Fitting a helical minibinder to a bacterial DUF4911 protein

A binder at this site on a bacterial DUF4911 domain-containing protein faced a mixed chemical problem. Aromatic and aliphatic side chains, which favor burial, lay among acidic and polar groups, which are costly to strip of water unless they find a new partner.

Target sequence: MNPPTEIVLRTFKIEPKEIVFIKAILESYEGMVVMRTLEVGQPIIELLIAHDFSETIARVLEDLKKQVVLEEVPRPENAPSWP

Starting minibinder, 94 residues: SSSSDDDERRVRRRLERLAAAAGGKWAIIRAIVAALASASSKRRPRRFRRNLAAVILGEKPAIEVVEDMLSELSPEERKELLAELEAALEELEQ

The predicted pose of the binder on its target:
């Protein structure tokens, strides 16, 4: 039997000028994290993080917080489900 | 040809100085991302993502990502990328 796949959801408010940079960084970790934009005007992004890589992604995010504004926020109540 | 080699040497020296500075890894990463976003070639280098991930995690020096990208480019593409890298580095150093 396959083990259950566990994921971690984290939601951040970012500055609009940084979205291209943040996206490029996170896309380099394809297979560990998926990013989507929940709100365009005040970009709020949501990260779906595979549990097995959560510590690695947490290290990346801690380093990234030193480079950009990355404010963790509660998941919006009307956020769409992941496919 | 010799002009492109001079450009690459100049950019490499700037990257080496940045790599020695505190926070230099991320400055180089920003320059790379900015240069690729500005280049007229919209190719998506497959090794770029893997190499960038390794740099962020400290497994590879950032300057090697630049050298790997340049090694796969035509002379025209190299000239353009070097120009965009230099412009991005100049903006970061202000």
């Amino acid at each position: 039997m396959n083990p259950p796949t566990e994921i971690v959801l984290r939601t951040f408010k970012i500055e609009p000028k940084e979205i291209v940079f943040i996206k490029a960084i996170l896309e380099s970790y394809e297979g560990m994290v998926v990013m989507r934009t929940l709100e365009v005007g005040q970009p709020i992004i949501e990260l779906l993080i595979a549990h097995d890589f959560s510590e690695t992604i947490a290290r990346v995010l801690e380093d990234l917080k030193k480079q950009v504004v990355l404010e963790e926020v509660p998941r919006p109540e009307n956020a769409p489900s992941w496919p | 040809s010799s002009s492109s080699d001079d450009d690459e040497r100049r950019v490499r020296r700037r990257l080496e100085r940045l790599a020695a500075a505190a926070g230099g890894k991320w400055a180089i990463i920003r320059a790379i991302v900015a240069a690729l976003a500005s280049a007229s070639s919209k190719r998506r280098p497959r090794r770029f993502r893997r190499n960038l991930a390794a740099v962020i995690l400290g497994e590879k020096p950032a300057i090697e990502v630049v050298e790997d990208m340049l090694s796969e480019l035509s002379p025209e593409e190299r000239k353009e990328l070097l120009a965009e890298l230099e412009a991005a580095l100049e903006e970061l150093e202000q």

All structures and changes in binding described here were predicted by computer, and none was measured in an experiment.

The starting design met the target with its second and third helices. On helix 2, W26 lay against target F21, I25 and Q67, and V33 against target F21 and A24. Binder R30 formed a salt bridge with target E18, rested on F21 and hydrogen-bonded to the backbone of Q67. On helix 3, R49 lay along target E27 and S28 and paired with target E30. Binder L52, A53, I56 and L57 covered the area around target S28 and Y29. This design was the first baseline, the running best against which each trial was compared.

Trial 1 combined W26V and R49S, and the variant was expected to be a much weaker binder. It could not be placed reliably on the target. Valine probably covered too little of the patch at target F21 and I25, and serine could not reproduce the salt bridge to target E30, but either change could have caused the loss.

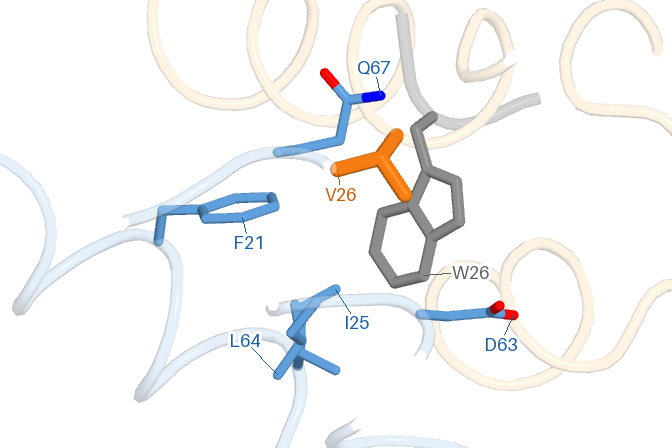
W26V, with the old side chain in gray, the new one in orange, and target F21, I25, D63, L64 and Q67 in blue. The close-ups each come from a single predicted structure, whose polar contacts are dashed; only those that persist from model to model count as bonds in the text.

In trial 2, R30K with R49M gave a design expected to bind far more weakly. No dependable pose emerged. Lysine kept the charge that had paired with target E18 but lacked arginine's broad hydrogen-bonding group, while methionine offered no charge to target E30. Their effects could not be separated.

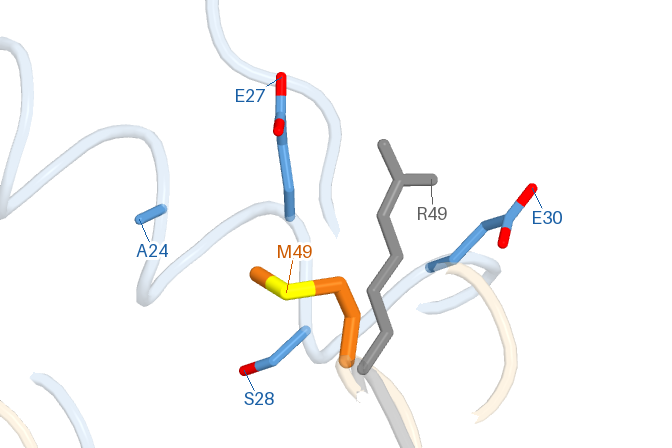
R49M beside target A24, E27, S28 and E30.

A53P, in trial 3, was expected to make a stronger binder and entered the baseline. Proline kept alanine's contacts with target S28 and Y29 but lost the backbone hydrogen bond to Y29. Binder L52 gained target I25, while binder R49 left target S28 and binder L57 left target Y29. The compact ring may have seated this part of helix 3 better, although the contacts alone did not explain the gain.

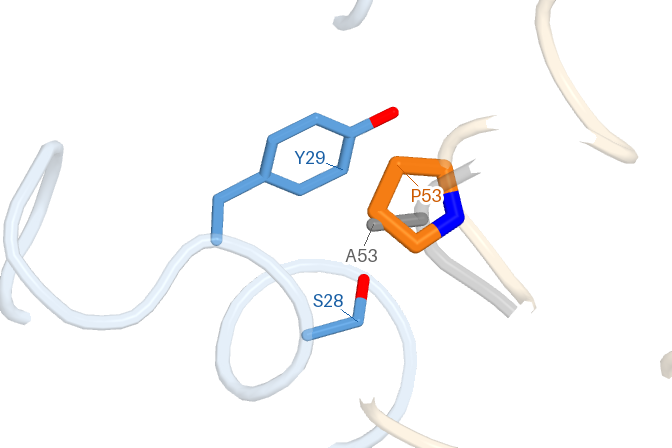
A53P next to target S28 and Y29.

Trial 4 introduced I29L and L52V, and the expectation was a stronger binder, so both were carried forward. Binder L29, like the isoleucine before it, only grazed target F21 and I25. The smaller V52 kept target S28 and gave up I25. Elsewhere, binder W26 reached target D63, F48 met target A24, and R49 regained target S28. The pair may have let the helices settle more closely, but neither substitution was tested alone.

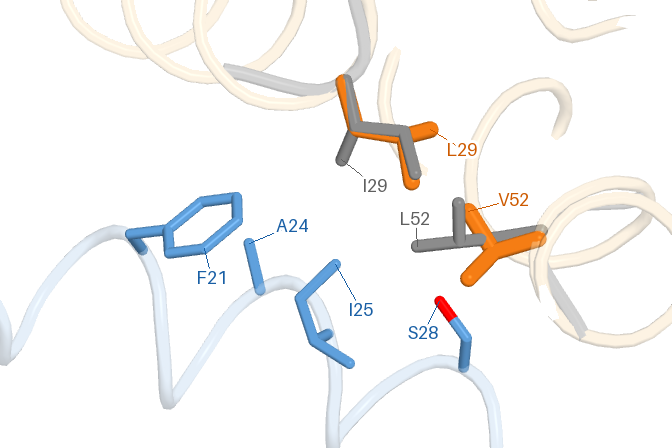
L52V and I29L with target F21, A24, I25 and S28.

With R49Q in trial 5, the design was expected to bind about as well as the baseline, which stayed unchanged. Arginine's packing along target E27 and S28 gave way to a hydrogen bond from glutamine to the E27 backbone. Binder R44 gained a salt bridge to target E27 and contact with A24, which binder F48 lost. A positive charge at position 49 therefore seemed dispensable, perhaps because these new interactions compensated.

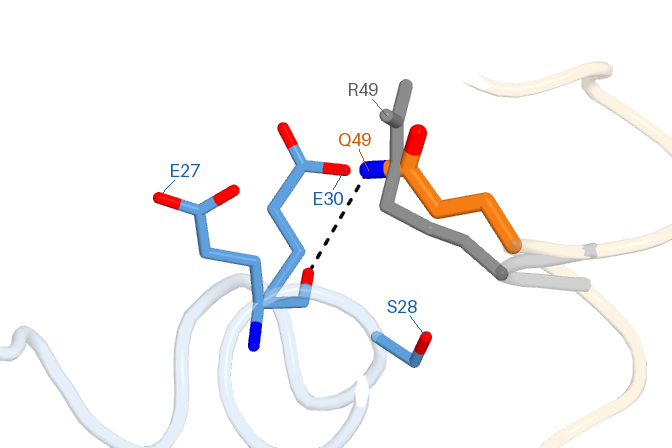
R49Q near target E27, S28 and E30.

Trial 6 paired W26N with I56L and yielded a much weaker expected binder. The complex was too uncertain to interpret. In the baseline, tryptophan had spanned target F21, I25, D63, L64 and Q67, a surface that a small, polar asparagine was unlikely to cover. Leucine also changed the shape presented to target Y29 and may have contributed.

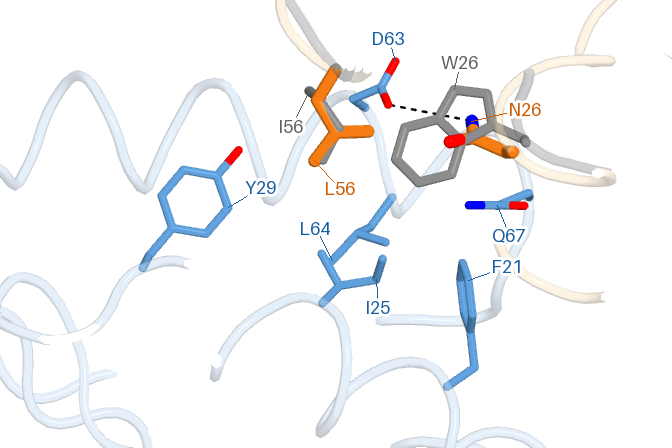
W26N and I56L among target F21, I25, Y29, D63, L64 and Q67.

The R30M and R49F variant of trial 7 was expected to be a far weaker binder. Methionine still lay on target F21, but the salt bridge to E18 and the hydrogen bond to the Q67 backbone disappeared. Phenylalanine lost target E27 and only brushed S28. The pose shifted, and binder F48 left target A24. Nonpolar contact apparently could not replace what the arginines had supplied together.

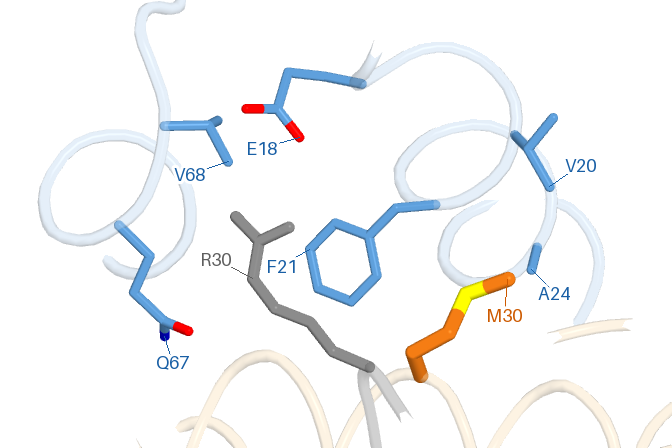
R30M with target E18, F21 and Q67 among its neighbors.

Trial 8 made L73M and L89I, giving an expected stronger binder that became the baseline. Neither position, 73 in a binder loop or 89 in helix 5, touched the target consistently before or after. An effect on the binder's own packing was possible, but the interface contacts offered no explanation.

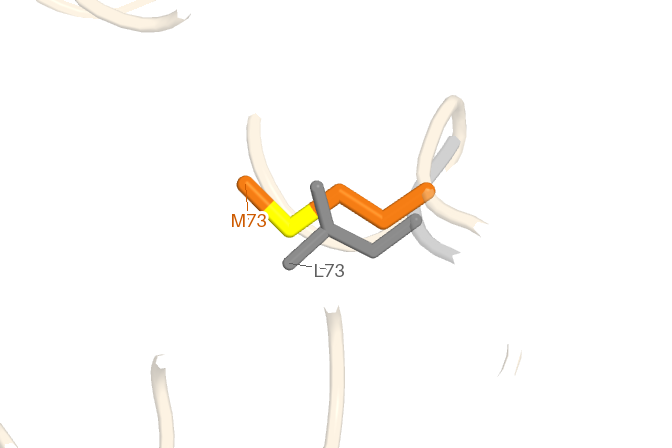
L73M, with no target residue near enough to be drawn.

Much weaker binding was expected from R49V with P53M in trial 9. Valine kept target S28 but lost E27, and methionine traded target S28 for V60 while staying on Y29. New contacts appeared, including a salt bridge from binder K25 to target D63. However, binder R30 lost its hydrogen bond to target Q67, V33 lost target V20, and F48 lost target A24. The additions seemed to come at the expense of more useful interactions.

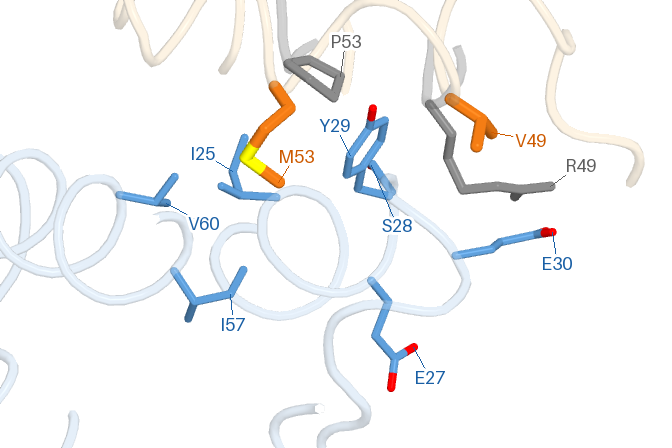
P53M and R49V near target E27, S28, Y29 and V60.

Trial 10 tested I56W alone, and the result was expected to be a much weaker binder. Isoleucine had rested against target Y29, whereas the variant found no reliable placement. Both side chains are hydrophobic, so the bulk and shape of the indole ring were the likelier problem.

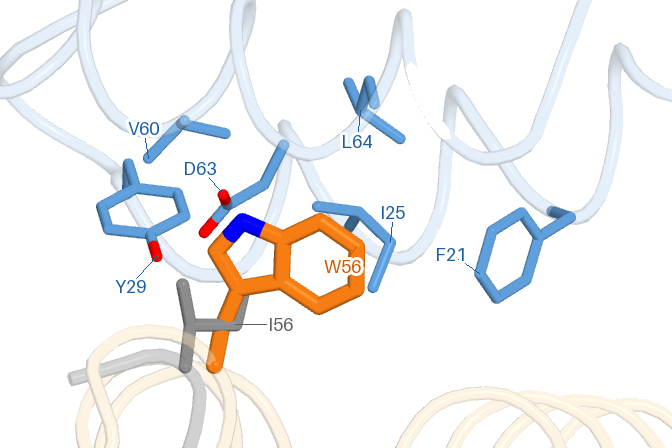
I56W amid target F21, I25, Y29, V60, D63 and L64.

R30L, in trial 11, was expected to weaken binding greatly. The modelled complex was too doubtful to supply new contacts. Leucine might still cover target F21, but its side chain could neither pair with target E18 nor donate a hydrogen bond to Q67. This single substitution suggested that the polar end of R30 mattered in its own right.

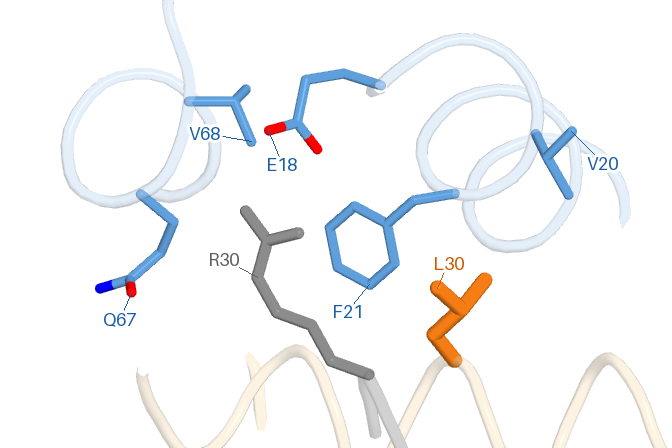
R30L facing target E18, V20, F21, Q67 and V68.

Trial 12 brought together R30K and V33K, for a design expected to be a far weaker binder. Its position on the target was unresolved. Lysine at 30 may have missed the geometry that let arginine engage both target E18 and Q67. Lysine at 33 put a charge where valine had met the nonpolar target residues V20, F21 and A24. Either could have been enough.

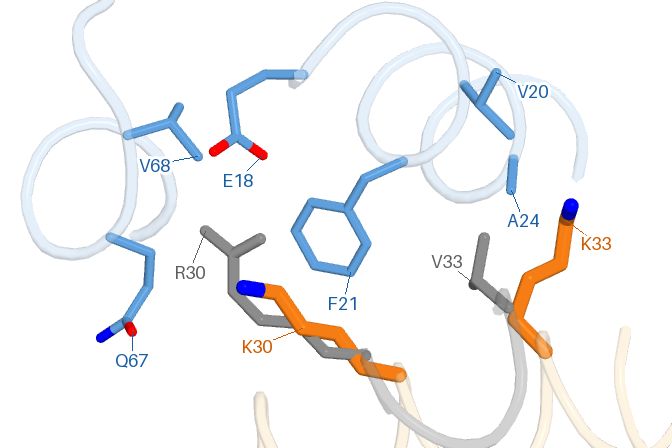
R30K and V33K with target E18, V20, F21, A24 and Q67.

After I56Q in trial 13, the expectation was a much weaker binder. No trustworthy pose was obtained. Glutamine is polar and flexible, and probably made a poor replacement for isoleucine against the ring of target Y29. Together with the tryptophan result, this suggested a need for both nonpolar character and moderate size.

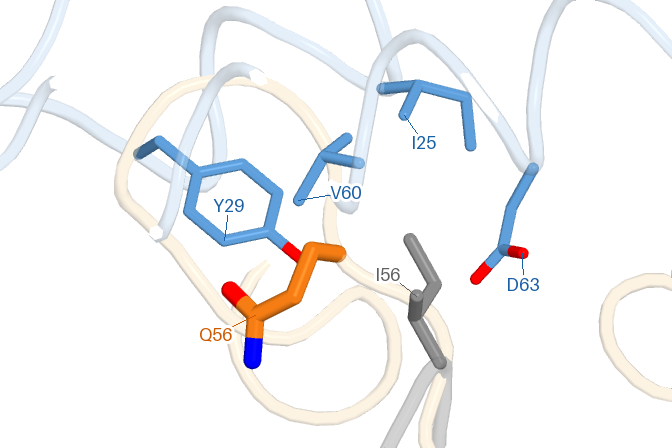
I56Q laid onto the earlier design's pose, with target I25, Y29, V60 and D63.

In trial 14, A37M and R49M produced a design expected to bind much more weakly. Binder M37 made fuller contact with target V20 than alanine had, but binder V33 lost that same partner. M49 kept target S28 without E27, and binder F48 lost target A24. The added bulk at 37 may merely have displaced a neighbor, though its effect could not be distinguished from that of M49.

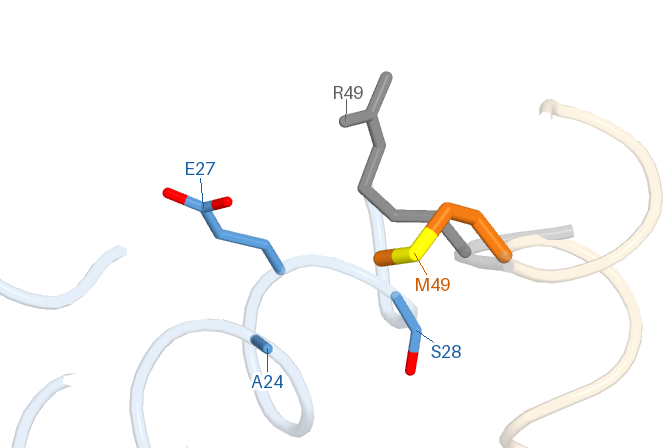
R49M alongside target A24, E27 and S28.

Trial 15 combined F48V with P53W, and a far weaker binder was expected. Valine lost phenylalanine's contact with target A24. Tryptophan left target S28, hydrogen-bonded to the target I25 backbone and spread across target Y29, M32, T56, I57 and V60. Meanwhile binder I56 moved from target Y29 to I25 and V60, V33 lost target V20, and R49 lost target E27. A wider footprint for one residue had not made a better interface, possibly because it disturbed the others.

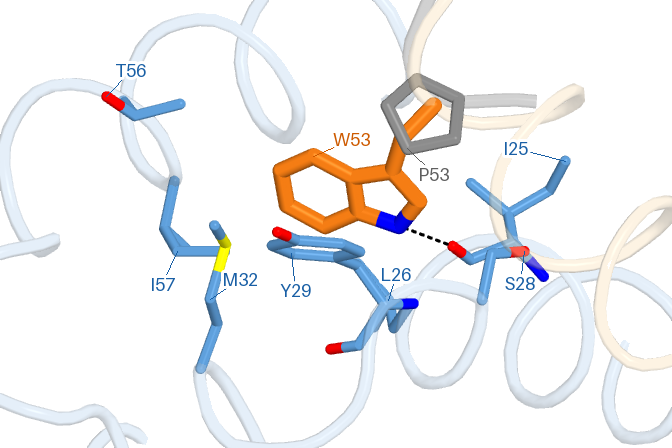
P53W among target I25, S28, Y29, M32, T56 and I57.

P53A and P75E, in trial 16, were expected to make a much weaker binder. The restored alanine lost target S28 and only skimmed Y29, and binder I56 also lost target Y29. Position 75 in helix 5 had no lasting target contact with either residue. The result agreed with the earlier benefit of P53, although E75 could have acted through the binder's fold.

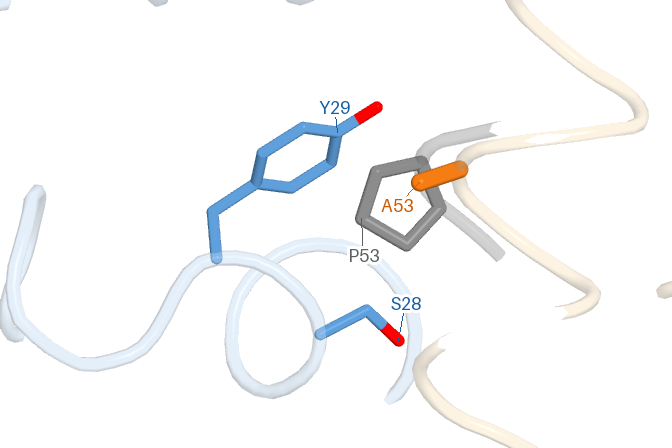
P53A beside target S28 and Y29.

The trial 17 design carried R49Y and P53L and was expected to bind far more weakly. Tyrosine retained target S28 but not E27, while leucine kept target Y29 and exchanged S28 for T56. Binder I56 shifted from target Y29 to V60, and a new salt bridge from binder K25 to target D63 did not compensate. As in trials 9 and 15, a larger residue at 53 seemed to rearrange the packing, but again a second substitution accompanied it.

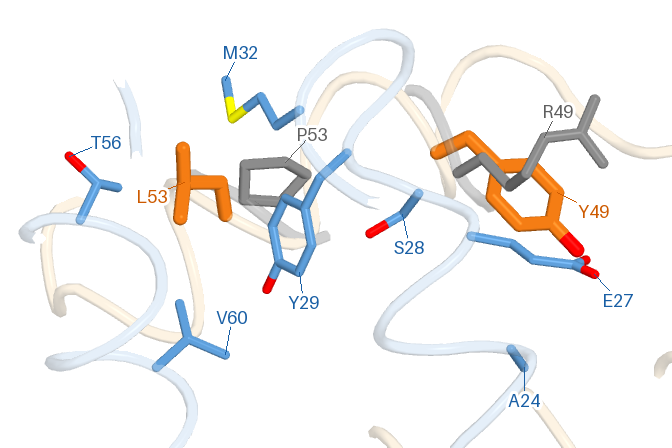
P53L and R49Y with target E27, S28, Y29, T56 and V60.

Trial 18 made R49P, and the variant was expected to be a much weaker binder. Where arginine had lain along target E27 and S28, proline made only glancing contact with S28. It lacked the reach and hydrogen-bond donors of arginine or glutamine, and it may also have strained this turn of helix 3.

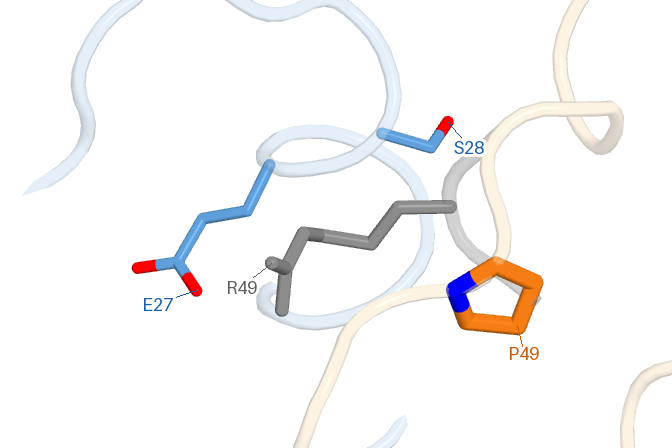
R49P next to target E27 and S28.

The best design overall came from trial 8 and carried I29L, L52V, A53P, L73M and L89I. It was expected to be a much stronger binder than the starting design, and its interface was predicted with confidence.

Final sequence: SSSSDDDERRVRRRLERLAAAAGGKWAILRAIVAALASASSKRRPRRFRRNVPAVILGEKPAIEVVEDMLSEMSPEERKELLAELEAAIEELEQ

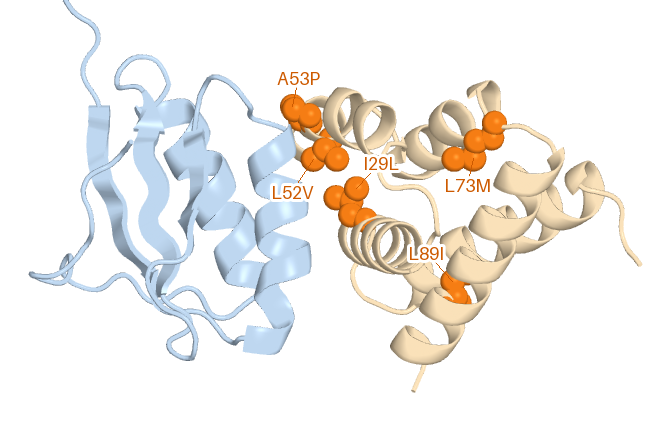
The final complex, with the target in pale blue, the binder in pale orange and the side chains that differ from the start as orange spheres.

On binder helix 2, the predictions favored a broad aromatic W26 over target F21, I25, D63, L64 and Q67, and a small nonpolar V33 against target V20, F21 and A24, although both were changed only in pairs. Between them they favored R30, able to lie on target F21 while bonding to E18 and the Q67 backbone. Every design that replaced it was expected to be a much weaker binder.

On helix 3, they favored compact P53 at target S28 and Y29, with the medium-sized, nonpolar I56 also on Y29. Binder F48 at target A24 and V52 at target S28 completed this face. Position 49 suited a long polar side chain, arginine or glutamine, that reached target E27. V52 was supported only together with L29, and M73 only together with I89.

The predictions argued against bulky or polar residues at binder position 56, proline at 49 and, less directly, large residues at 53 or a charge at 33. They generally favored a close fit that preserved these central interactions over larger side chains that reached new target residues while displacing existing contacts.